The site to be covered on this bacterial GTP cyclohydrolase mixes two kinds of chemistry. Tyrosines, a leucine and small alanines offer surface for nonpolar packing, but arginines, aspartates and a serine lie among them. A binder has to cover the first group without stripping water from the second and leaving it with no partner.

The target sequence is MFLIELTYIRDLAYIDSLLRAHNAFLQQHYDAGHFLFSGRKVPREGGLIVANFSSLQAAHEAIQQDPFYQYGAAEYRFIEFAPTRVHPDAQQQFEHVVNNN

The starting design, a 94-residue helical minibinder, is SNLSPKERREKRLREVAEKLLILLSKAADEEAKTPEEEAEGDRVYNEQLPFILRLVKAEISDEELKKELKEFEKTVSAAFPQAKAELKKIIAAV

Co-folded model of the target and the binder:
Amino acid sequence: MFLIELTYIRDLAYIDSLLRAHNAFLQQHYDAGHFLFSGRKVPREGGLIVANFSSLQAAHEAIQQDPFYQYGAAEYRFIEFAPTRVHPDAQQQFEHVVNNN
Amino acid sequence: SNLSPKERREKRLREVAEKLLILLSKAADEEAKTPEEEAEGDRVYNEQLPFILRLVKAEISDEELKKELKEFEKTVSAAFPQAKAELKKIIAAV
């Protein structure tokens, strides 16, 4: 799995102007089962996406479809990790990506 | 120190793209009163993204820019009447 960190490099007015397109990109990958959850950083300097891709290359290729990438609005960092624990209340939702127990 | 003619044009096109995107997004958010109007606003916003991306990348000739701005103004003014005056002002400054 990947934690994908977005860091905004343009002002928030520009970021806001792309949100509609960015949210459509997110929804497409949620529908495909690639994205599990995502949100804004606090303070609002970027975002985080928890993603299930088969490889770093697949994660990079997906990010090339992000309007924030295409329109030069954000920089991206990819952290690969192997989930080993999940809260019991979310066990059914994440059992397919957790490798413990 | 000084921008080349190519770099000045690229900067100008990025500035135009930013203004058009902000106007377009604000219009799509603010002028929709019904689910049908919201869906139409989304459609128009998405329809214009390829043109705006060409501005961001400076992948457009001056001749094509003039033609595409005219089409953008026509389409967006028809879809978002409240944005018409501001849109005309942005395009006139190009």

The binder's first two helices form the interface. On the first, Glu18 pairs with target Arg10, Leu21 lies against target Ser17, Leu18 and Tyr71, and Ile22 and Ser25 also touch target Ser17. Binder Asp29 and Asp42, one from each helix, form salt bridges with target Arg20. Further along the second helix, Tyr45 hydrogen bonds to the backbone of target Ser17, while Leu49, Ile52, Leu53 and Val56 gather around target Tyr71.

All structures and binding effects here come from a computer model, and none is measured. Substitutions are always in the binder, and each variant is compared with the parent sequence, meaning the best design up to that point.

The first variant combines E18H, L21D, Y45D and L53W, and is predicted to diminish binding sharply. The model cannot place it reliably, so only the old contacts can guide us. Binder Leu21 and Tyr45 both cover target surface in the parent sequence, and aspartates there would bring charge where packing used to be. That is a plausible cost, though the lost acid at 18 or the bulky tryptophan could also contribute.

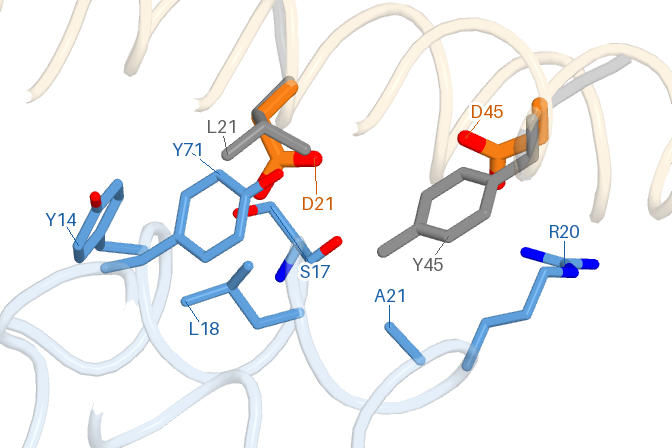
L21D and Y45D, laid onto the parent sequence's pose near target Ser17, Leu18, Arg20 and Tyr71, with old side chains gray, new ones orange and target residues blue. Dashes in these pictures mark polar contacts in a single prediction; a bond that most other predictions lack is treated as absent in the text.

With S25L and D29P, the modelled interface deteriorates severely, and no dependable pose emerges. Leucine may be too large for the spot where binder Ser25 meets target Ser17. Proline removes an acid that pairs with target Arg20 and, lacking a backbone NH, also tends to disrupt a helix.

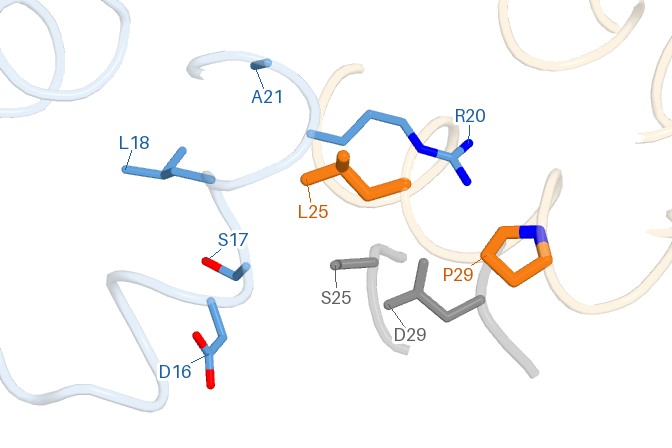
S25L and D29P beside target Ser17 and Arg20.

D29M, L53M and K57R together are predicted to diminish binding greatly, again leaving the placement uncertain. Methionine at 29 cannot form the salt bridge to target Arg20, and at 53 it replaces a branched side chain fitted against target Gln70 and Tyr71. Binder Lys57 only grazes target Gln70, so it has less to lose.

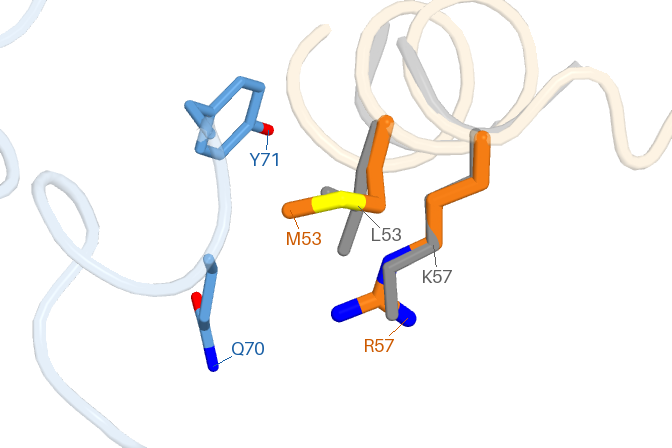
L53M and K57R near target Gln70 and Tyr71.

Introducing E18Q and K74A improves the modelled interface. Binder Glu18 pairs with target Arg10 but also sits close to the like charge of target Asp11. Glutamine keeps a hydrogen bond to that arginine and the packing on target Tyr14, while presumably relieving the repulsion. Position 74 has no lasting target contact, and although binder Leu21 and Tyr45 each lose some packing, both substitutions enter the parent sequence.

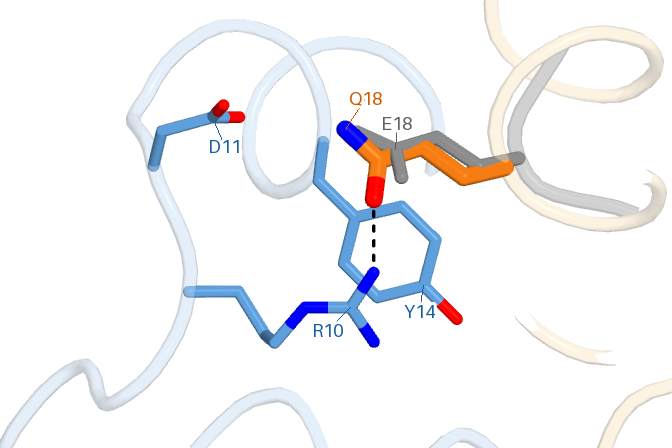
E18Q among target Arg10, Asp11 and Tyr14.

E10K, Q18E, E38K and V56G make up the next variant, whose modelled interface deteriorates markedly. Glu18 regains its salt bridge to target Arg10, but binder Lys38 puts a positive charge near target Arg20. Glycine at 56 gives up the contact with target Tyr71, and binder Ile52 loses its hold on that ring too. Both repulsion and lost packing are likely costs, whereas position 10 stays clear of the target.

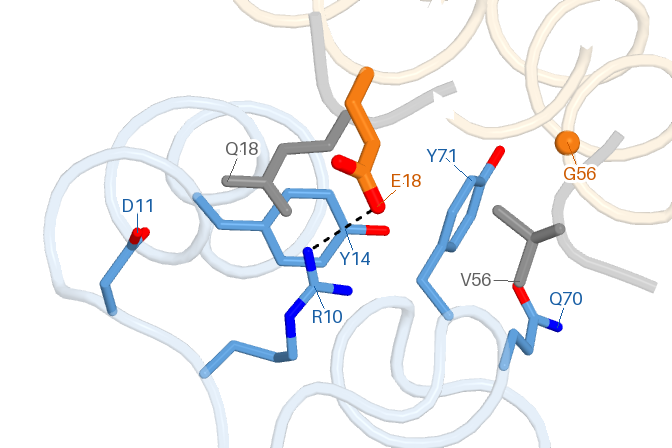
Q18E and V56G with target Arg10, Asp11, Tyr14 and Tyr71.

The combination of I22A, A28D, Y45F and L49D is predicted to diminish binding steeply, and yields no trustworthy pose. It trims the side chain that touches target Ala13, deletes the hydroxyl that bonds to the backbone of target Ser17, and puts a carboxylate where leucine covers target Tyr71. It also enlarges Ala28 close to target Arg20. These effects cannot be separated.

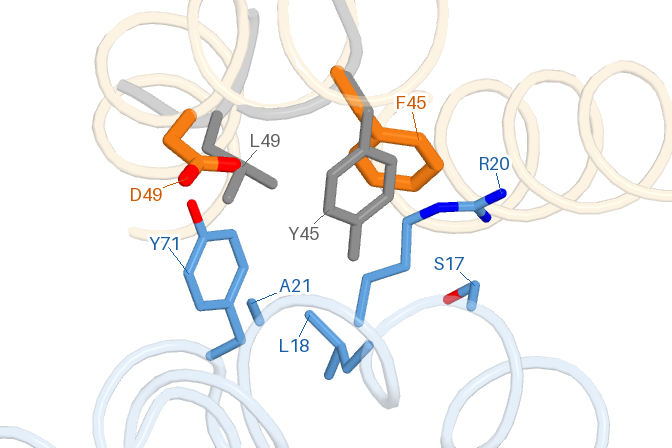
Y45F and L49D, laid onto the parent sequence's pose, with target Ser17, Arg20, Ala21 and Tyr71.

N46M with L49Q is predicted to boost binding. Asn46 makes no regular target contact, but the longer methionine reaches target Ala21. Gln49 keeps its backbone hydrogen bond to target Tyr71 and trades leucine's packing for another hydrogen bond, suggesting that a neutral polar group suits this spot. Binder Leu21 and Tyr45 recover their lost packing, while Ile22 leaves target Ala13. Both substitutions are carried forward.

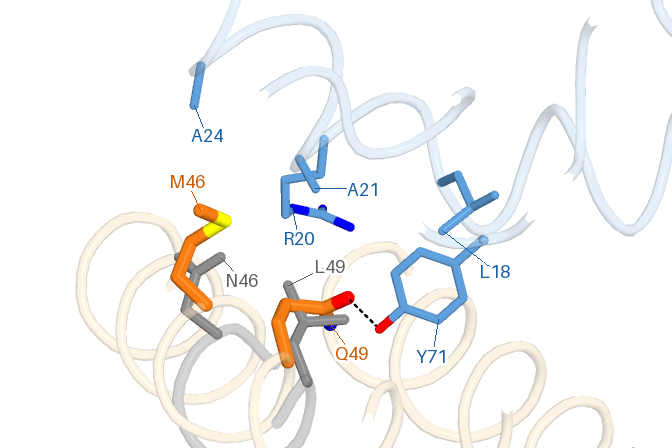
N46M and L49Q with target Ala21, Ala24 and Tyr71.

When R12E, S25Q, M46F and F80M are made together, the modelled interface deteriorates. Binder Phe46 spreads across target Arg20, Ala21 and Ala24, more than methionine covers, and Gln25 still touches target Ser17. Positions 12 and 80 lie outside the interface. These contacts do not explain the decline, and they show that touching more of the target is no guarantee of a better prediction.

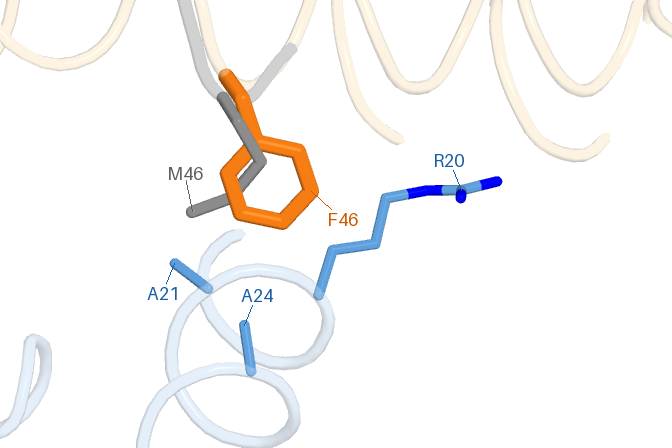
M46F facing target Arg20, Ala21 and Ala24.

G41A, A78E and E86Q come next, and the modelled interface improves. None of the three holds a contact with the target, yet binder Ala28 now packs against target Arg20 and hydrogen bonds to it through its own backbone, and binder Glu38 adds a salt bridge to the same arginine. Alanine favors a helix more than glycine does, so Ala41 may steady the second helix, though its effect is not isolated. All three join the parent sequence.

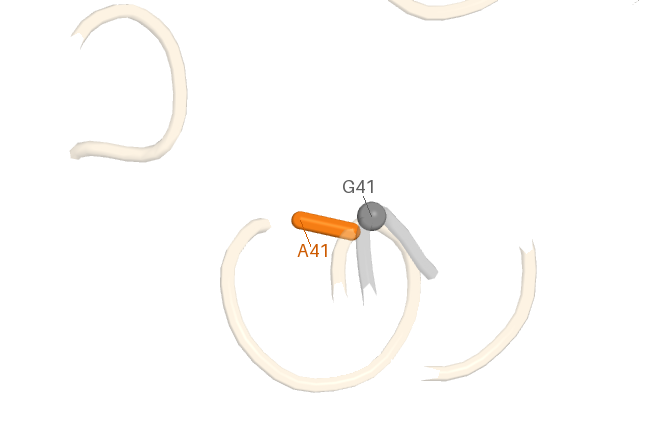
G41A, with no target residue near enough to be drawn.

A variant carrying L21I, A28P and I52M is predicted to diminish binding drastically, with no reliable pose. Binder Leu21 now touches target Tyr14, Ser17, Leu18 and Tyr71, and isoleucine, which branches nearer the backbone, may fit that space poorly. Proline could distort the helix where Ala28 meets target Arg20, and methionine changes the shape offered to target Tyr71.

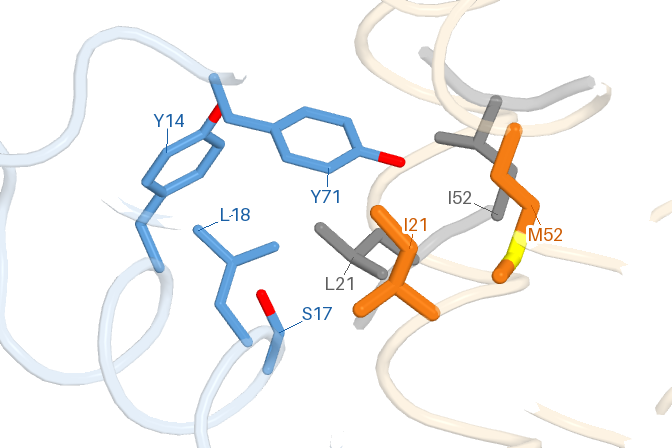
L21I and I52M with target Tyr14, Ser17, Leu18 and Tyr71.

Pairing D42L with M46P makes the modelled interface deteriorate badly, to the point that the binder's position is unresolved. Leucine offers no polar partner to target Arg20. Proline removes the methionine that reaches target Ala21 and probably kinks the second helix.

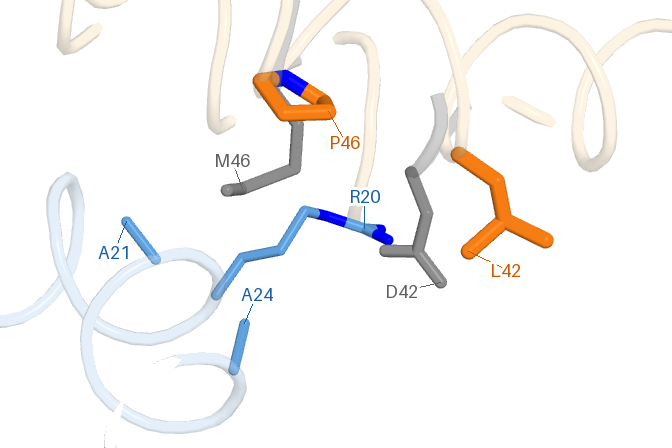
D42L and M46P near target Arg20, Ala21 and Ala24.

For Q18L, L21N and D29E, the prediction is greatly diminished binding. Binder Leu18 still packs on target Tyr14 but cannot hydrogen bond to target Arg10. Asn21 gains hydrogen bonds to target Ser17 while abandoning target Tyr14, Leu18 and Tyr71, probably a poor exchange. Glu29 keeps its charge yet hardly reaches target Arg20, and binder Ala28 loses that arginine as well. Even one extra methylene can apparently misplace a salt bridge.

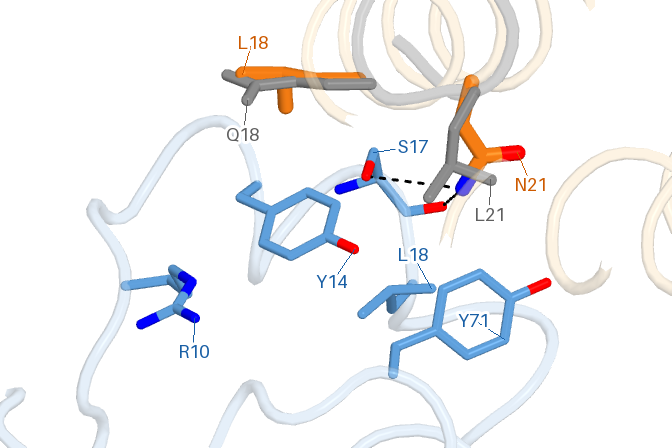
Q18L and L21N with target Arg10, Tyr14, Ser17, Leu18 and Tyr71.

With I52V and V56G, the modelled interface deteriorates sharply. Both shrink side chains beside target Tyr71: valine only brushes it and glycine loses it. Binder Leu53 and Lys57 pick up hydrogen bonds to target Tyr71 and Gln70, respectively, but Ala28 and Glu38 let go of target Arg20. Thinner support around the tyrosine seems to shift the binder enough to affect the other end of the site.

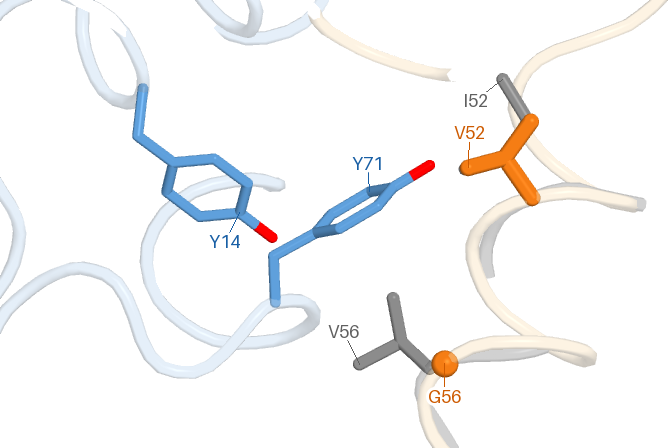
I52V and V56G beside target Tyr14 and Tyr71.

Q18R, D42Q, V56S and K57T in combination are predicted to boost binding. Binder Arg18 forms a salt bridge with target Asp11, the charge that the original glutamate sat against, and still packs on target Tyr14. Gln42 replaces a salt bridge with hydrogen bonds to both the side chain and the backbone of target Arg20. Ser56 stays against target Tyr71, and Thr57 only skims target Gln70.

Elsewhere, the backbone of binder Leu53 gains a hydrogen bond to target Tyr71, while Ala28 loses its hydrogen bond and Leu21 leaves target Ser17. Better matched polar partners are a reasonable explanation, but the credit belongs to the group, and all four pass into the parent sequence.

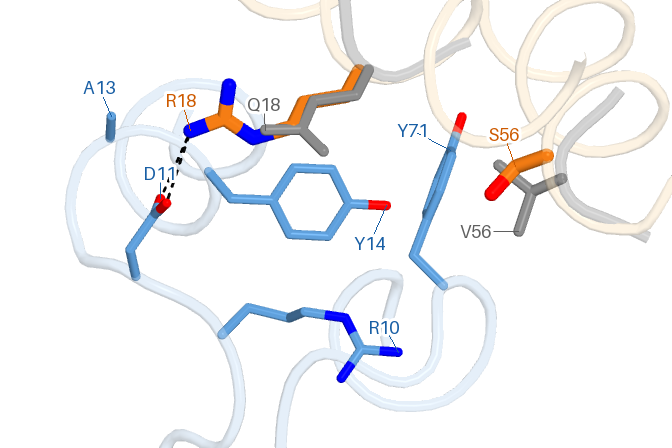
Q18R and V56S with target Arg10, Asp11, Tyr14 and Tyr71.

Making A41V and Y45F is predicted to diminish binding. Phenylalanine keeps the packing on target Arg20 and Ala21 but has no hydroxyl for the backbone of target Ser17. That missing hydrogen bond is the likeliest cause. Valine, like alanine, scarcely contacts target Arg20, although its weaker preference for helices could also matter.

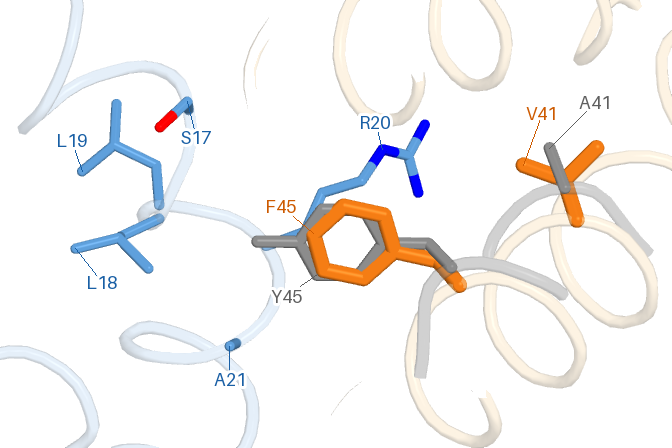
A41V and Y45F with target Ser17, Arg20 and Ala21.

Under A28D and L53M, the modelled interface deteriorates greatly and no convincing pose is found. An acid near target Arg20 might look attractive, but binder Ala28 packs directly against it, and there may be no room for more. Methionine also replaces the leucine that covers target Gln70 and Tyr71. Each substitution has appeared before in an unfavorable combination, and neither is tested alone.

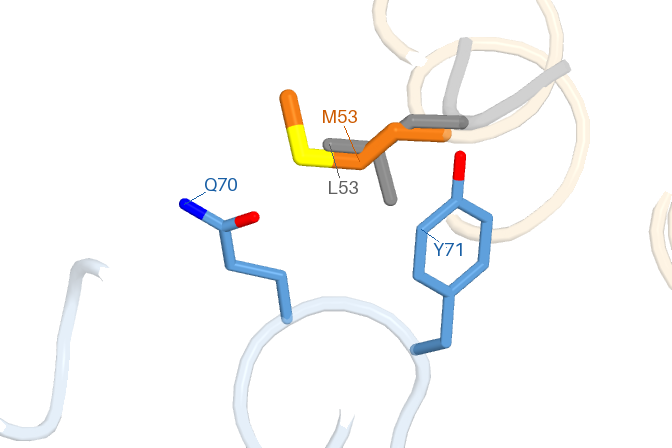
L53M next to target Gln70 and Tyr71.

I52L and S56D leave the modelled interface essentially unchanged. Binder Asp56 keeps touching target Tyr71 and adds a salt bridge to target Arg10 and a hydrogen bond to target Tyr14. Against that, Leu52 nearly loses target Tyr71, and binder Arg14 comes up against the like charge of target Arg10. Gains and losses may cancel, and the parent sequence is kept.

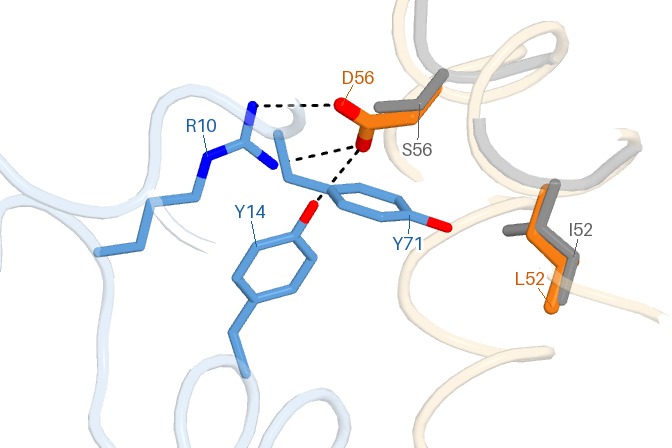
I52L and S56D with target Arg10, Tyr14 and Tyr71.

The set L21I, D29Q, Q42L and L53N is predicted to diminish binding severely, and the model settles on no clear placement. Target Arg20 stands to lose both a salt bridge from position 29 and the hydrogen bonds from position 42. The two leucines flanking target Tyr71 are also replaced, one by a different shape and the other by a polar amide.

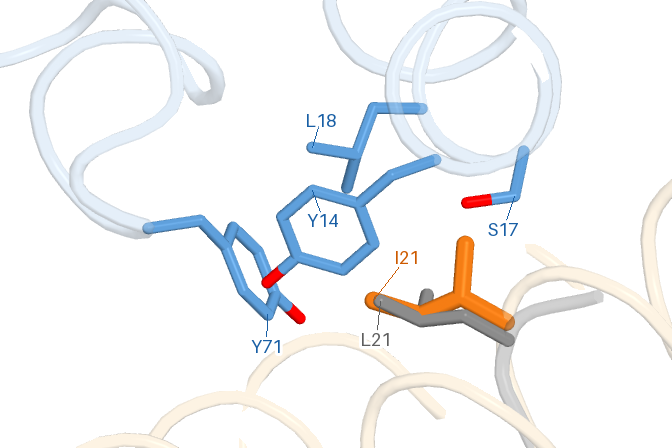
L21I, laid onto the parent sequence's pose, among target Tyr14, Ser17, Leu18 and Tyr71.

With R18L and S56L, the modelled interface deteriorates. The new leucines still pack on target Tyr14 and Tyr71, respectively, but the salt bridge to target Asp11 disappears, as does the hydrogen bond from the backbone of binder Leu53. The added nonpolar bulk apparently does not repay those polar contacts.

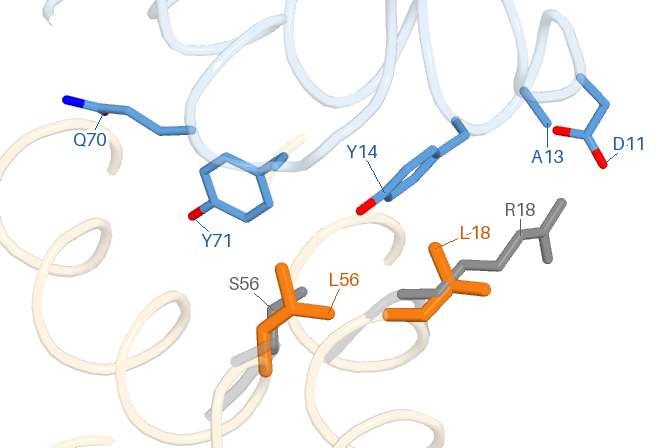
R18L and S56L with target Asp11, Tyr14, Gln70 and Tyr71.

The best design overall is the one produced by Q18R, D42Q, V56S and K57T. Relative to the start it carries E18R, G41A, D42Q, N46M, L49Q, V56S, K57T, K74A, A78E and E86Q. Its interface is modelled with confidence, and it is predicted to bind far better than the starting design.

Its sequence is SNLSPKERREKRLREVARKLLILLSKAADEEAKTPEEEAEAQRVYMEQQPFILRLSTAEISDEELKKELKEFEATVSEAFPQAKAQLKKIIAAV

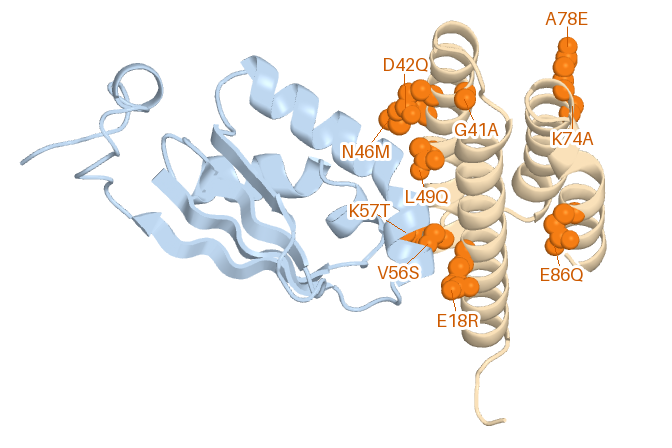
The whole final complex, with the target pale blue, the binder pale orange and side chains that differ from the start as orange spheres.

Because substitutions come in groups, the lessons are patterns across variants. Around target Tyr71, the predictions favor close nonpolar packing from binder Leu21, Ile52 and Leu53, with a hydrogen bonding glutamine at 49. Every variant that changes Leu21 or Leu53 fares much worse, even when the replacement is similar. Position 56 accommodates valine, serine or aspartate, whereas both glycine variants do poorly.

Around target Arg20, the predictions favor aspartate at binder position 29, glutamate at 38, a polar partner such as glutamine at 42, and a small alanine at 28. Nearby, they favor the small Ser25 and the hydroxyl of Tyr45 against target Ser17, and methionine at 46 over target Ala21 and Ala24. At binder position 18, they favor a long side chain that lies on target Tyr14 and ends in a polar group, with arginine pairing with target Asp11 in the best design.

The predictions argue against proline in the contacting helices, aspartate at binder positions 21, 28, 45 or 49, lysine at 38, and nonpolar replacements for the residues that partner the target's charges.